Target, a zinc finger ZPR1-type domain-containing protein from Archaea: MIPCPSCGRELRAVVSTYDVPFFGKVLLTSISCECGFRHADSVVLGEKDPVRYIIKINRENLFTKVIRSTSGTIRIPEIGVAIEPGPASQAFITNLEGVLDRVEGVVRTAMRWNSDDEEKVRRCEWILERIRNTIDGDEELTLILEDPFGNSLIVSDEAFKEIMSKEEAQRLKTGMTIIDITGMSEEELEDLV

Starting minibinder: RIYLVLNYDLITGEIRSMTLIIDGVGVEVRDRSELLRVLRSRDYRRFDELLILDEFGDFFRIR

Predicted starting complex, target first:
Amino acid sequence: MIPCPSCGRELRAVVSTYDVPFFGKVLLTSISCECGFRHADSVVLGEKDPVRYIIKINRENLFTKVIRSTSGTIRIPEIGVAIEPGPASQAFITNLEGVLDRVEGVVRTAMRWNSDDEEKVRRCEWILERIRNTIDGDEELTLILEDPFGNSLIVSDEAFKEIMSKEEAQRLKTGMTIIDITGMSEEELEDLV
Amino acid sequence: RIYLVLNYDLITGEIRSMTLIIDGVGVEVRDRSELLRVLRSRDYRRFDELLILDEFGDFFRIR
Repeated sequence: MIPCPSCGRELRAVVSTYDVPFFGKVLLTSISCECGFRHADSVVLGEKDPVRYIIKINRENLFTKVIRSTSGTIRIPEIGVAIEPGPASQAFITNLEGVLDRVEGVVRTAMRWNSDDEEKVRRCEWILERIRNTIDGDEELTLILEDPFGNSLIVSDEAFKEIMSKEEAQRLKTGMTIIDITGMSEEELEDLV
Repeated sequence: RIYLVLNYDLITGEIRSMTLIIDGVGVEVRDRSELLRVLRSRDYRRFDELLILDEFGDFFRIR
């Protein structure tokens, strides 16, 4: 059971899918409470094939344009980093260097949060070194961009593009709802799902 | 602030997973029992993986 943020009563969730002319499949989600709290959202599921792009990042192609939709996941496997859609995901247009800059910023935050853990600090420093070496032309990284709705792309002849299977695409995170549970009792939490 | 993020199948609407966010740090939990265990212990720094809800609304994973 999920308690209502306004009154604490049980929320009701309803999810429906409709085929809408010109828009394709649309997912409608609704969360409501007897007290009048309501939250509704709709997501266009799209008609495009799920897509995966793979490109090497190096000094010569840092300006390659990357278009990541709200459903796109970016992975850089050599350094163990991923940017996954979250509950308030925003589409962005950047380049390979811009992706690395965003990764660097979050890694530096993680390093500060774990400053008392020498192993984690060394790992974060190693990630930052790999990024710097790549920008400087001494190393290469791999960027993988996956989008179950096909709305993301890498603009490059160097990028390998393939269609993901439906099974692979279904493993990607897409539908998310965020609930504030601050201050809930254990009884209220035990009633969740 | 403590948030619970539900990840659901866009077609069926069923919940696939849950992520607990405590002060911006995420911990994936499989069920109610695991959720309560994490909240009681306040252990949200996992050894082999760090999950962060960043300021742009994305999950950022560092393994």

The binder has 63 residues, so any higher number belongs to the target. Its first strand pairs with the target backbone from Gly175 to Thr182, and its fifth runs along Gly80 to Ser89. Its fourth strand faces the target helix bearing Arg102, Ala110 and Trp113, while its own helix meets Glu186 and Glu190. All structures and outcomes described here are predicted by computation rather than measured in a laboratory.

## Step 1

Leu10Met/Phe56Met scores level with the starting design, which remains the current lead. Binder Leu10 rests against target Phe149, Thr174 and Gly175, whereas methionine only grazes Gly175. Met56 lies against target Arg102 as the phenylalanine does. Both loop positions appear to tolerate a flexible hydrophobic side chain.

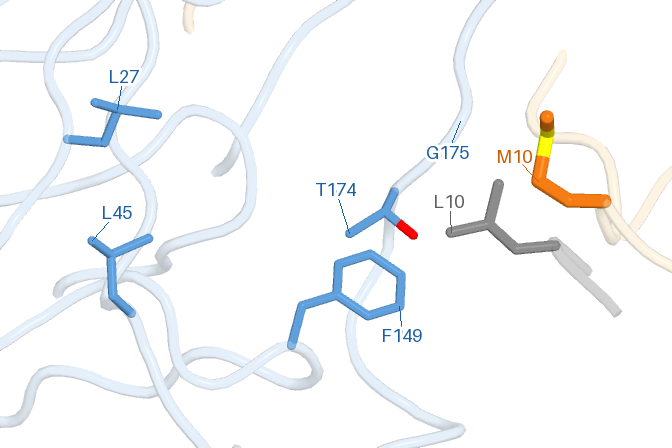
Leu10Met is shown with the old side chain in gray, the new one in orange and target residues, including Phe149, Thr174 and Gly175, in blue. In every panel, a dashed line is a polar contact in that particular model; a bond that most other predictions lack is treated as absent in the text.

## Step 2

Arg1Phe/Leu6Ile/Arg61Tyr ties with the current lead and is not kept. The binder gives up salt bridges to target Asp180 and Glu84, along with Leu6's contact with Ile179. Tyr61, however, lies across Ala82 and Glu84 and hydrogen-bonds to Lys173, where arginine brings two positive charges together. Relief of that repulsion may offset the losses.

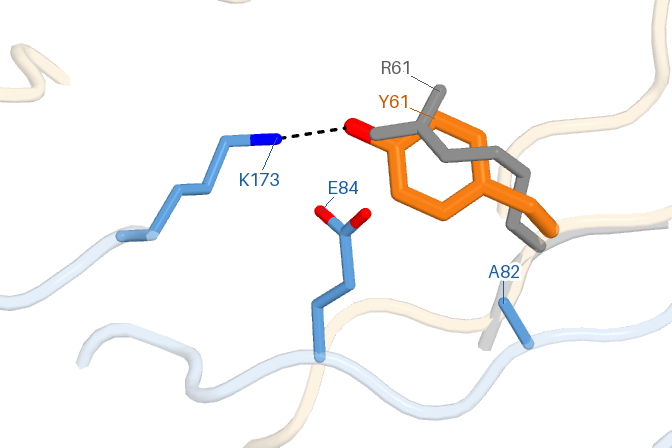
Arg61Tyr is shown with target Ala82, Glu84 and Lys173.

## Step 3

With Arg16Thr/Arg46Tyr, the design scores below the current lead. Binder Arg16 hydrogen-bonds to the backbone of target Gln170, which threonine is probably too short to reach. Tyr46 loses only a glancing contact with Lys120. Position 16 is the likelier cause, although neither replacement is tested alone.

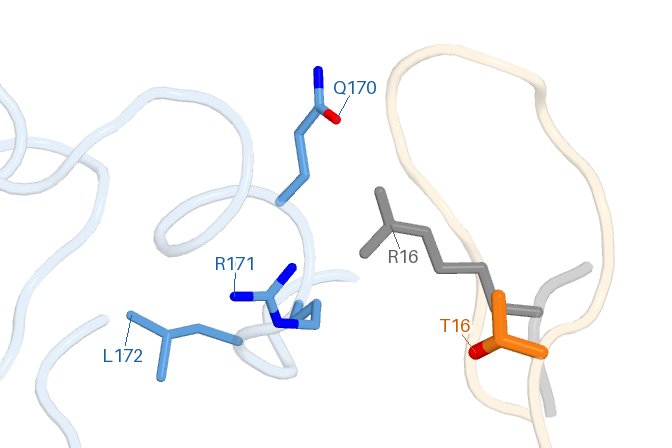
Arg16Thr is shown with target Gln170, Arg171 and Leu172.

## Step 4

Phe47Trp/Phe60Ile scores above the starting design and becomes the current lead. Binder position 47 trades contact with target Glu119 for a hydrogen bond from its backbone to Lys120. Ile60 keeps Ile83 and Val106 but no longer reaches Val81 or Val103. Meanwhile, binder Ile52 gains Val106, and Asp58 adds contacts with Gly86 and Arg102. The smaller residue at 60 may let its neighbors settle closer, but the credit belongs to the pair.

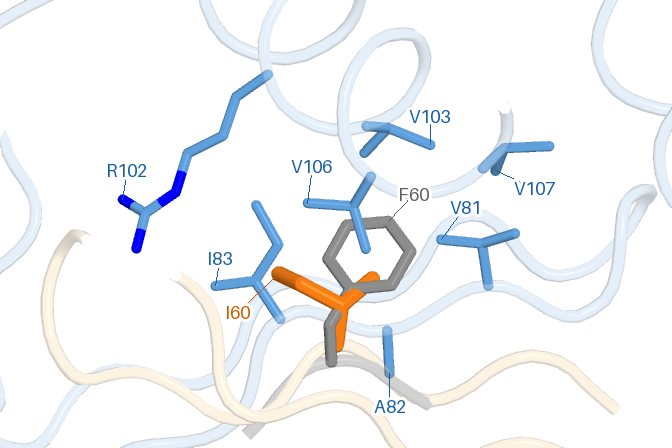
Phe60Ile is shown with target residues including Val81, Ile83, Val103 and Val106.

## Step 5

Tyr3Leu/Asn7Asp/Asp48Lys falls below the current lead. Binder Leu3 still touches target Ile178 and Asp180, and position 48 has no lasting contact in either form. Asp7 keeps the hydrogen bond to the Gly175 backbone but loses the one to Thr174. Aspartate lacks asparagine's amide donor, which may matter beside backbone carbonyls.

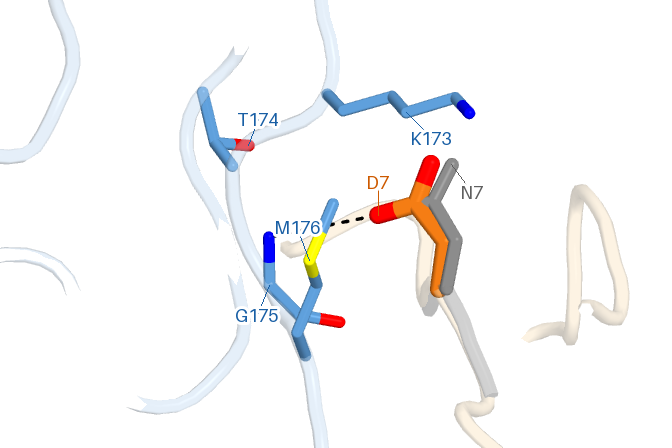
Asn7Asp is shown with target Lys173, Thr174, Gly175 and Met176.

## Step 6

Arg32Ile/Leu36Ile scores on a par with the current lead, which stays in place. Binder Ile32 loses the hydrogen bond to the target Val193 backbone but rests against Leu189, Glu190 and Val193. Ile36 keeps Glu190 and exchanges Leu189 for Glu186. This helix face seems to accept more than one packing arrangement.

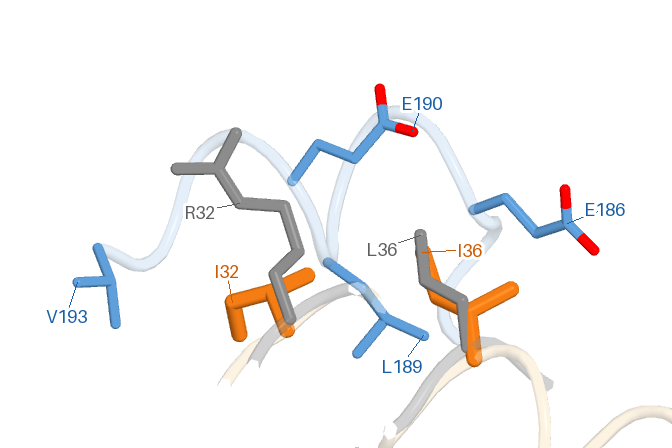
Arg32Ile/Leu36Ile is shown with target Glu186, Leu189, Glu190 and Val193.

## Step 7

Ile2Thr/Val25Arg/Leu50Ile scores above the current lead, and all three replacements are carried forward. Binder Thr2 preserves the contacts with target Ile181 and Thr182. Arg25 lies against Trp113, as valine does, and also hydrogen-bonds to its backbone, a double role suited to a long chain with a polar tip. Ile50 adds Ala110 and Asn114 to the existing Lys120 contact. The gain plausibly arises along this target helix, though no replacement is isolated.

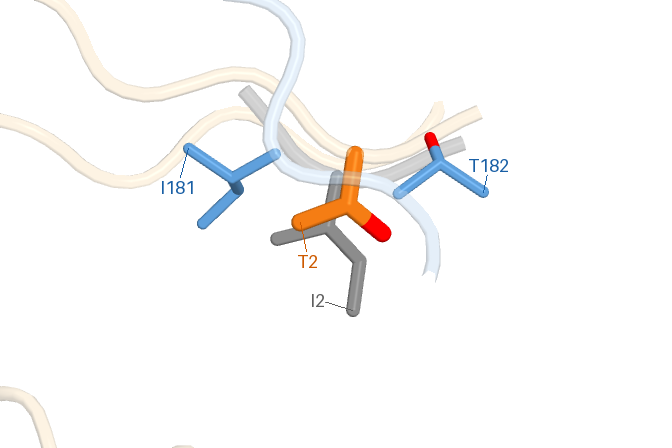
Ile2Thr is shown with target Ile181 and Thr182.

## Step 8

Phe56Tyr scores about the same as the current lead and is not adopted. Either ring lies against target Arg102, and the added hydroxyl finds no new partner.

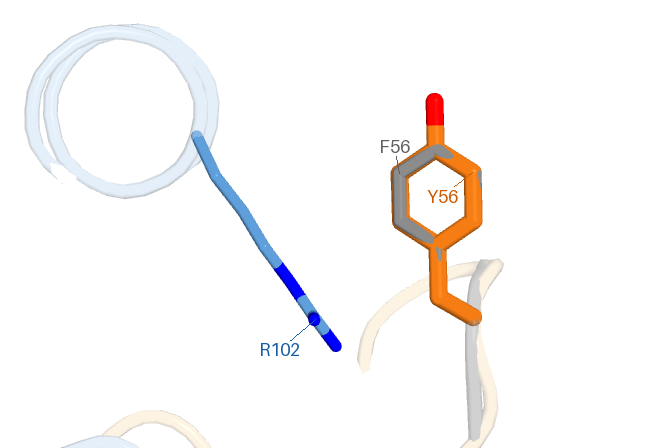
Phe56Tyr is shown with target Arg102.

## Step 9

The Leu10Ser/Arg32His/Arg61Phe variant scores below the current lead. Binder Ser10 loses target Phe149, and His32 gains Leu189 but lets go of Val193. Phe61 forfeits the Glu84 salt bridge without offering the hydrogen bond that tyrosine makes to Lys173. Each position tolerates another replacement in earlier steps, so these particular side chains, or their combined losses, are probably responsible.

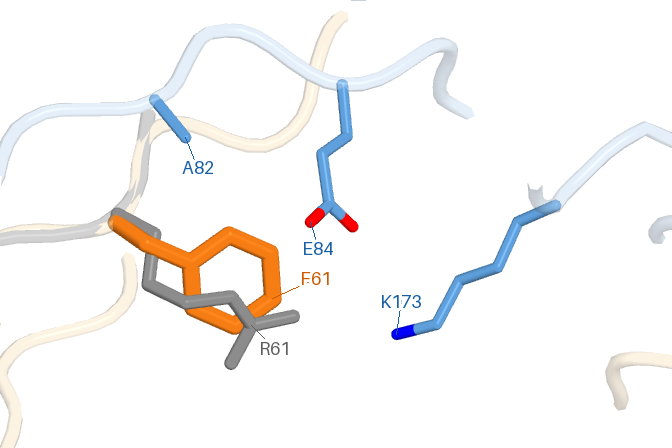
Arg61Phe is shown with target Ala82, Glu84 and Lys173.

## Step 10

Arg1Gln/Leu53Ile comes in below the current lead. Binder Gln1 cannot form the salt bridge with target Asp180, and Ile53 loses leucine's contact with Pro87. That salt bridge disappears without net cost in step 2, which points tentatively to position 53, where branching nearer the backbone may fit less well.

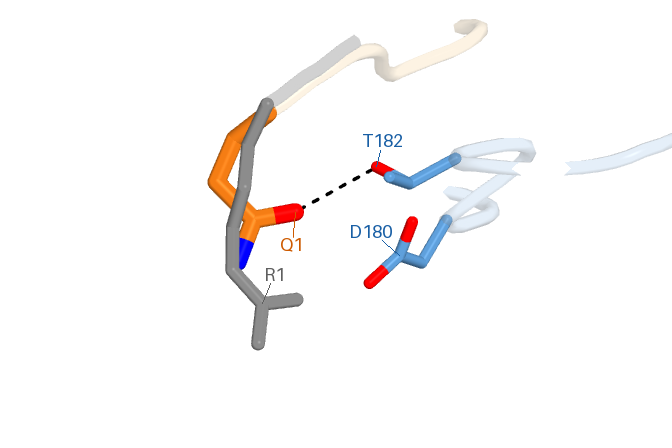
Arg1Gln is shown with target Asp180 and Thr182, with the old binder laid onto the new pose.

## Step 11

Leu53Tyr/Asp54Gln/Phe56Val scores below the current lead. Binder Tyr53 keeps target Pro87 and adds Ile178, but both other replacements reduce the engagement of Arg102. Gln54 offers a neutral hydrogen bond in place of a salt bridge, and the short Val56 only brushes the arginine. These losses may outweigh the new contacts, including one between Gln54 and Val106.

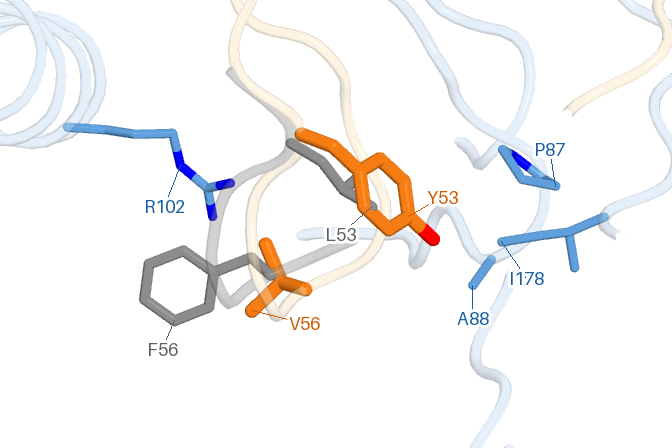
Leu53Tyr/Phe56Val is shown with target Pro87, Ala88, Arg102 and Ile178.

## Step 12

Asp54Tyr scores far below the current lead. The salt bridge to target Arg102 disappears, and the tyrosine instead leans on Pro87 and hydrogen-bonds to its backbone. Binder Ile50 also loses its packing against Ala110 and Asn114. This single replacement suggests that a bulky neutral ring cannot stand in for a small acid here.

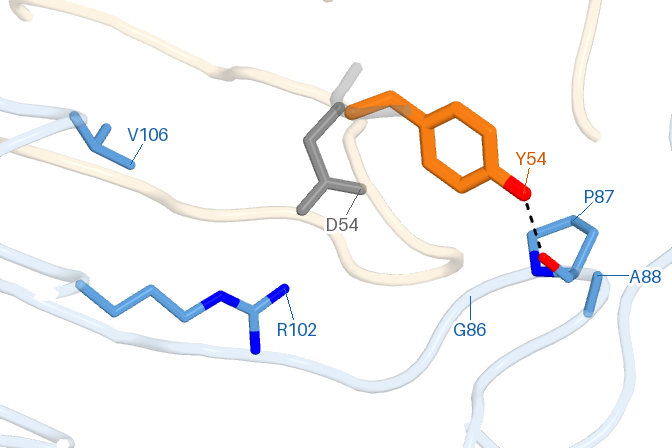
Asp54Tyr is shown with target residues including Pro87, Arg102 and Val106.

## Step 13

With Thr2Glu/Val5Ile/Glu49Phe, the design lands far below the current lead. Binder Glu2 retains threonine's contacts, and Phe49 loses only a slight touch on target Lys120. Ile5 keeps Met176 but loses Pro87 and Ile178, perhaps because its extra carbon fits poorly between the two target segments. The contacts do not fully explain so large a drop.

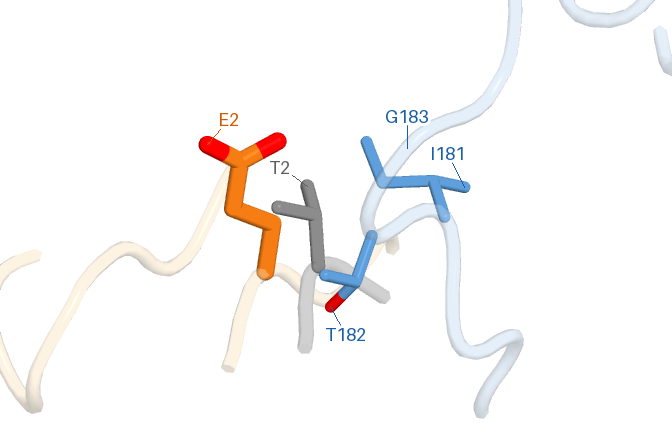
Thr2Glu is shown with target Ile181, Thr182 and Gly183, with the old binder laid onto the new pose.

## Step 14

Thr2Ile/Glu49Arg/Asp58Asn scores below the current lead. Contacts at binder positions 2 and 49 are unchanged. Asp58 forms salt bridges with target Arg68 and Arg102, whereas Asn58 hydrogen-bonds to Arg68 and Ser89 and loses Arg102 and Gly86. The missing negative charge is the most likely cause, though it is not tested separately.

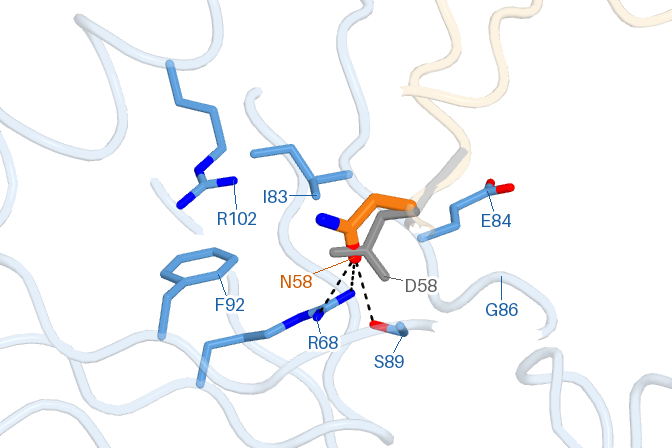
Asp58Asn is shown with target residues including Arg68, Ile83, Ser89 and Arg102.

## Step 15

Asp54Pro drops the design far below the current lead. Proline loses the salt bridge to target Arg102 and makes no lasting contact of its own. Lacking a backbone amide hydrogen, it may also distort the binder's fourth strand.

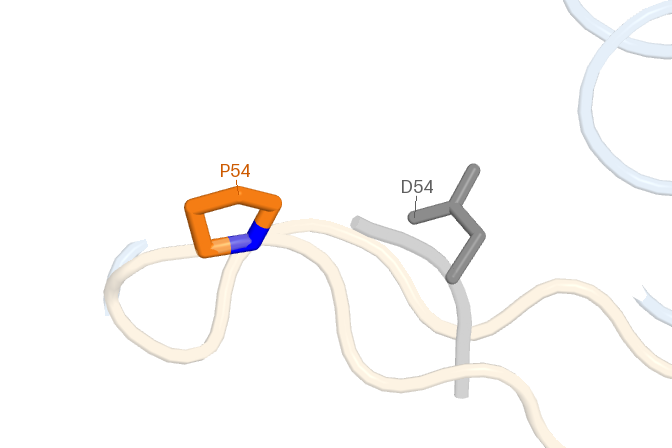
Asp54Pro is shown with the old binder laid onto the new pose and no target residue near enough to draw.

## Step 16

Arg45Asn scores above the current lead and takes its place. Binder Arg45 forms a salt bridge with target Asp116, while asparagine only skims Asn114 and Lys120. Elsewhere, binder Arg32 gains a hydrogen bond to the Glu190 backbone and Ile50 loses Asn114. These contacts do not explain the improvement.

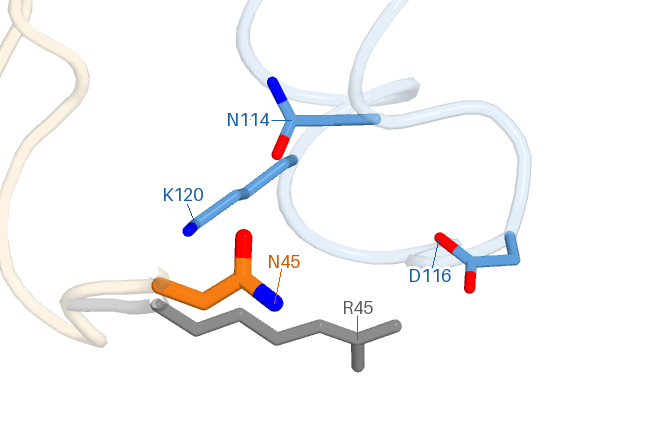
Arg45Asn is shown with target Asn114, Asp116 and Lys120.

## The resulting design

The best design carries Ile2Thr/Val25Arg/Arg45Asn/Phe47Trp/Leu50Ile/Phe60Ile. It scores far above the start, and its interface is predicted with confidence.

Final sequence: RTYLVLNYDLITGEIRSMTLIIDGRGVEVRDRSELLRVLRSRDYNRWDEILILDEFGDFIRIR

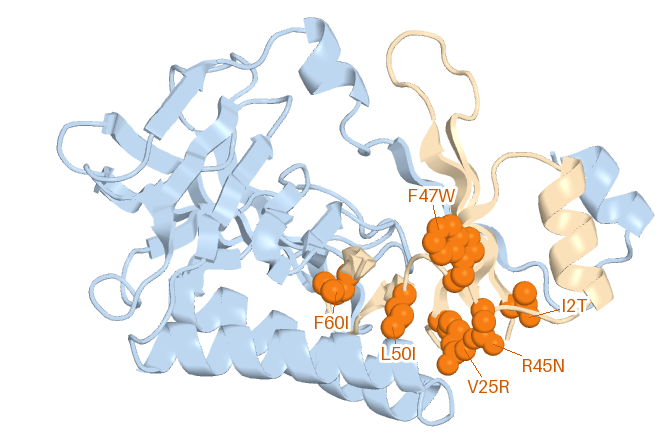
The final complex is shown with the target in pale blue, the binder in pale orange and side chains that differ from the start as orange spheres.

The predictions favor a binder that pairs with both target segments through its backbone, using positions 2, 4, 6 and 8 on one side and 57, 59, 61 and 63 on the other. The clearest side-chain preference is for aspartate at 54, facing target Arg102. Asp58, between Arg68 and Arg102, is probably favored for the same electrostatic reason. Every variant that removes either charge scores lower, with tyrosine and proline at 54 especially to be avoided.

Combined replacements suggest that hydrophobic shape also matters. The favored design has Val5 and Leu53 against target Pro87, and isoleucines at 50, 52 and 60 along the helix bearing Val106 and Ala110. Hydrogen-bond donors that reach the target backbone, namely Asn7, Arg16 and Arg25, appear worth keeping. There is more latitude at binder positions 32 and 36, where isoleucines are tolerated, and at 56, where phenylalanine, tyrosine or methionine can cover Arg102. Salt bridges need to be judged individually: at binder position 45, the predictions prefer neutral asparagine to an arginine paired with target Asp116.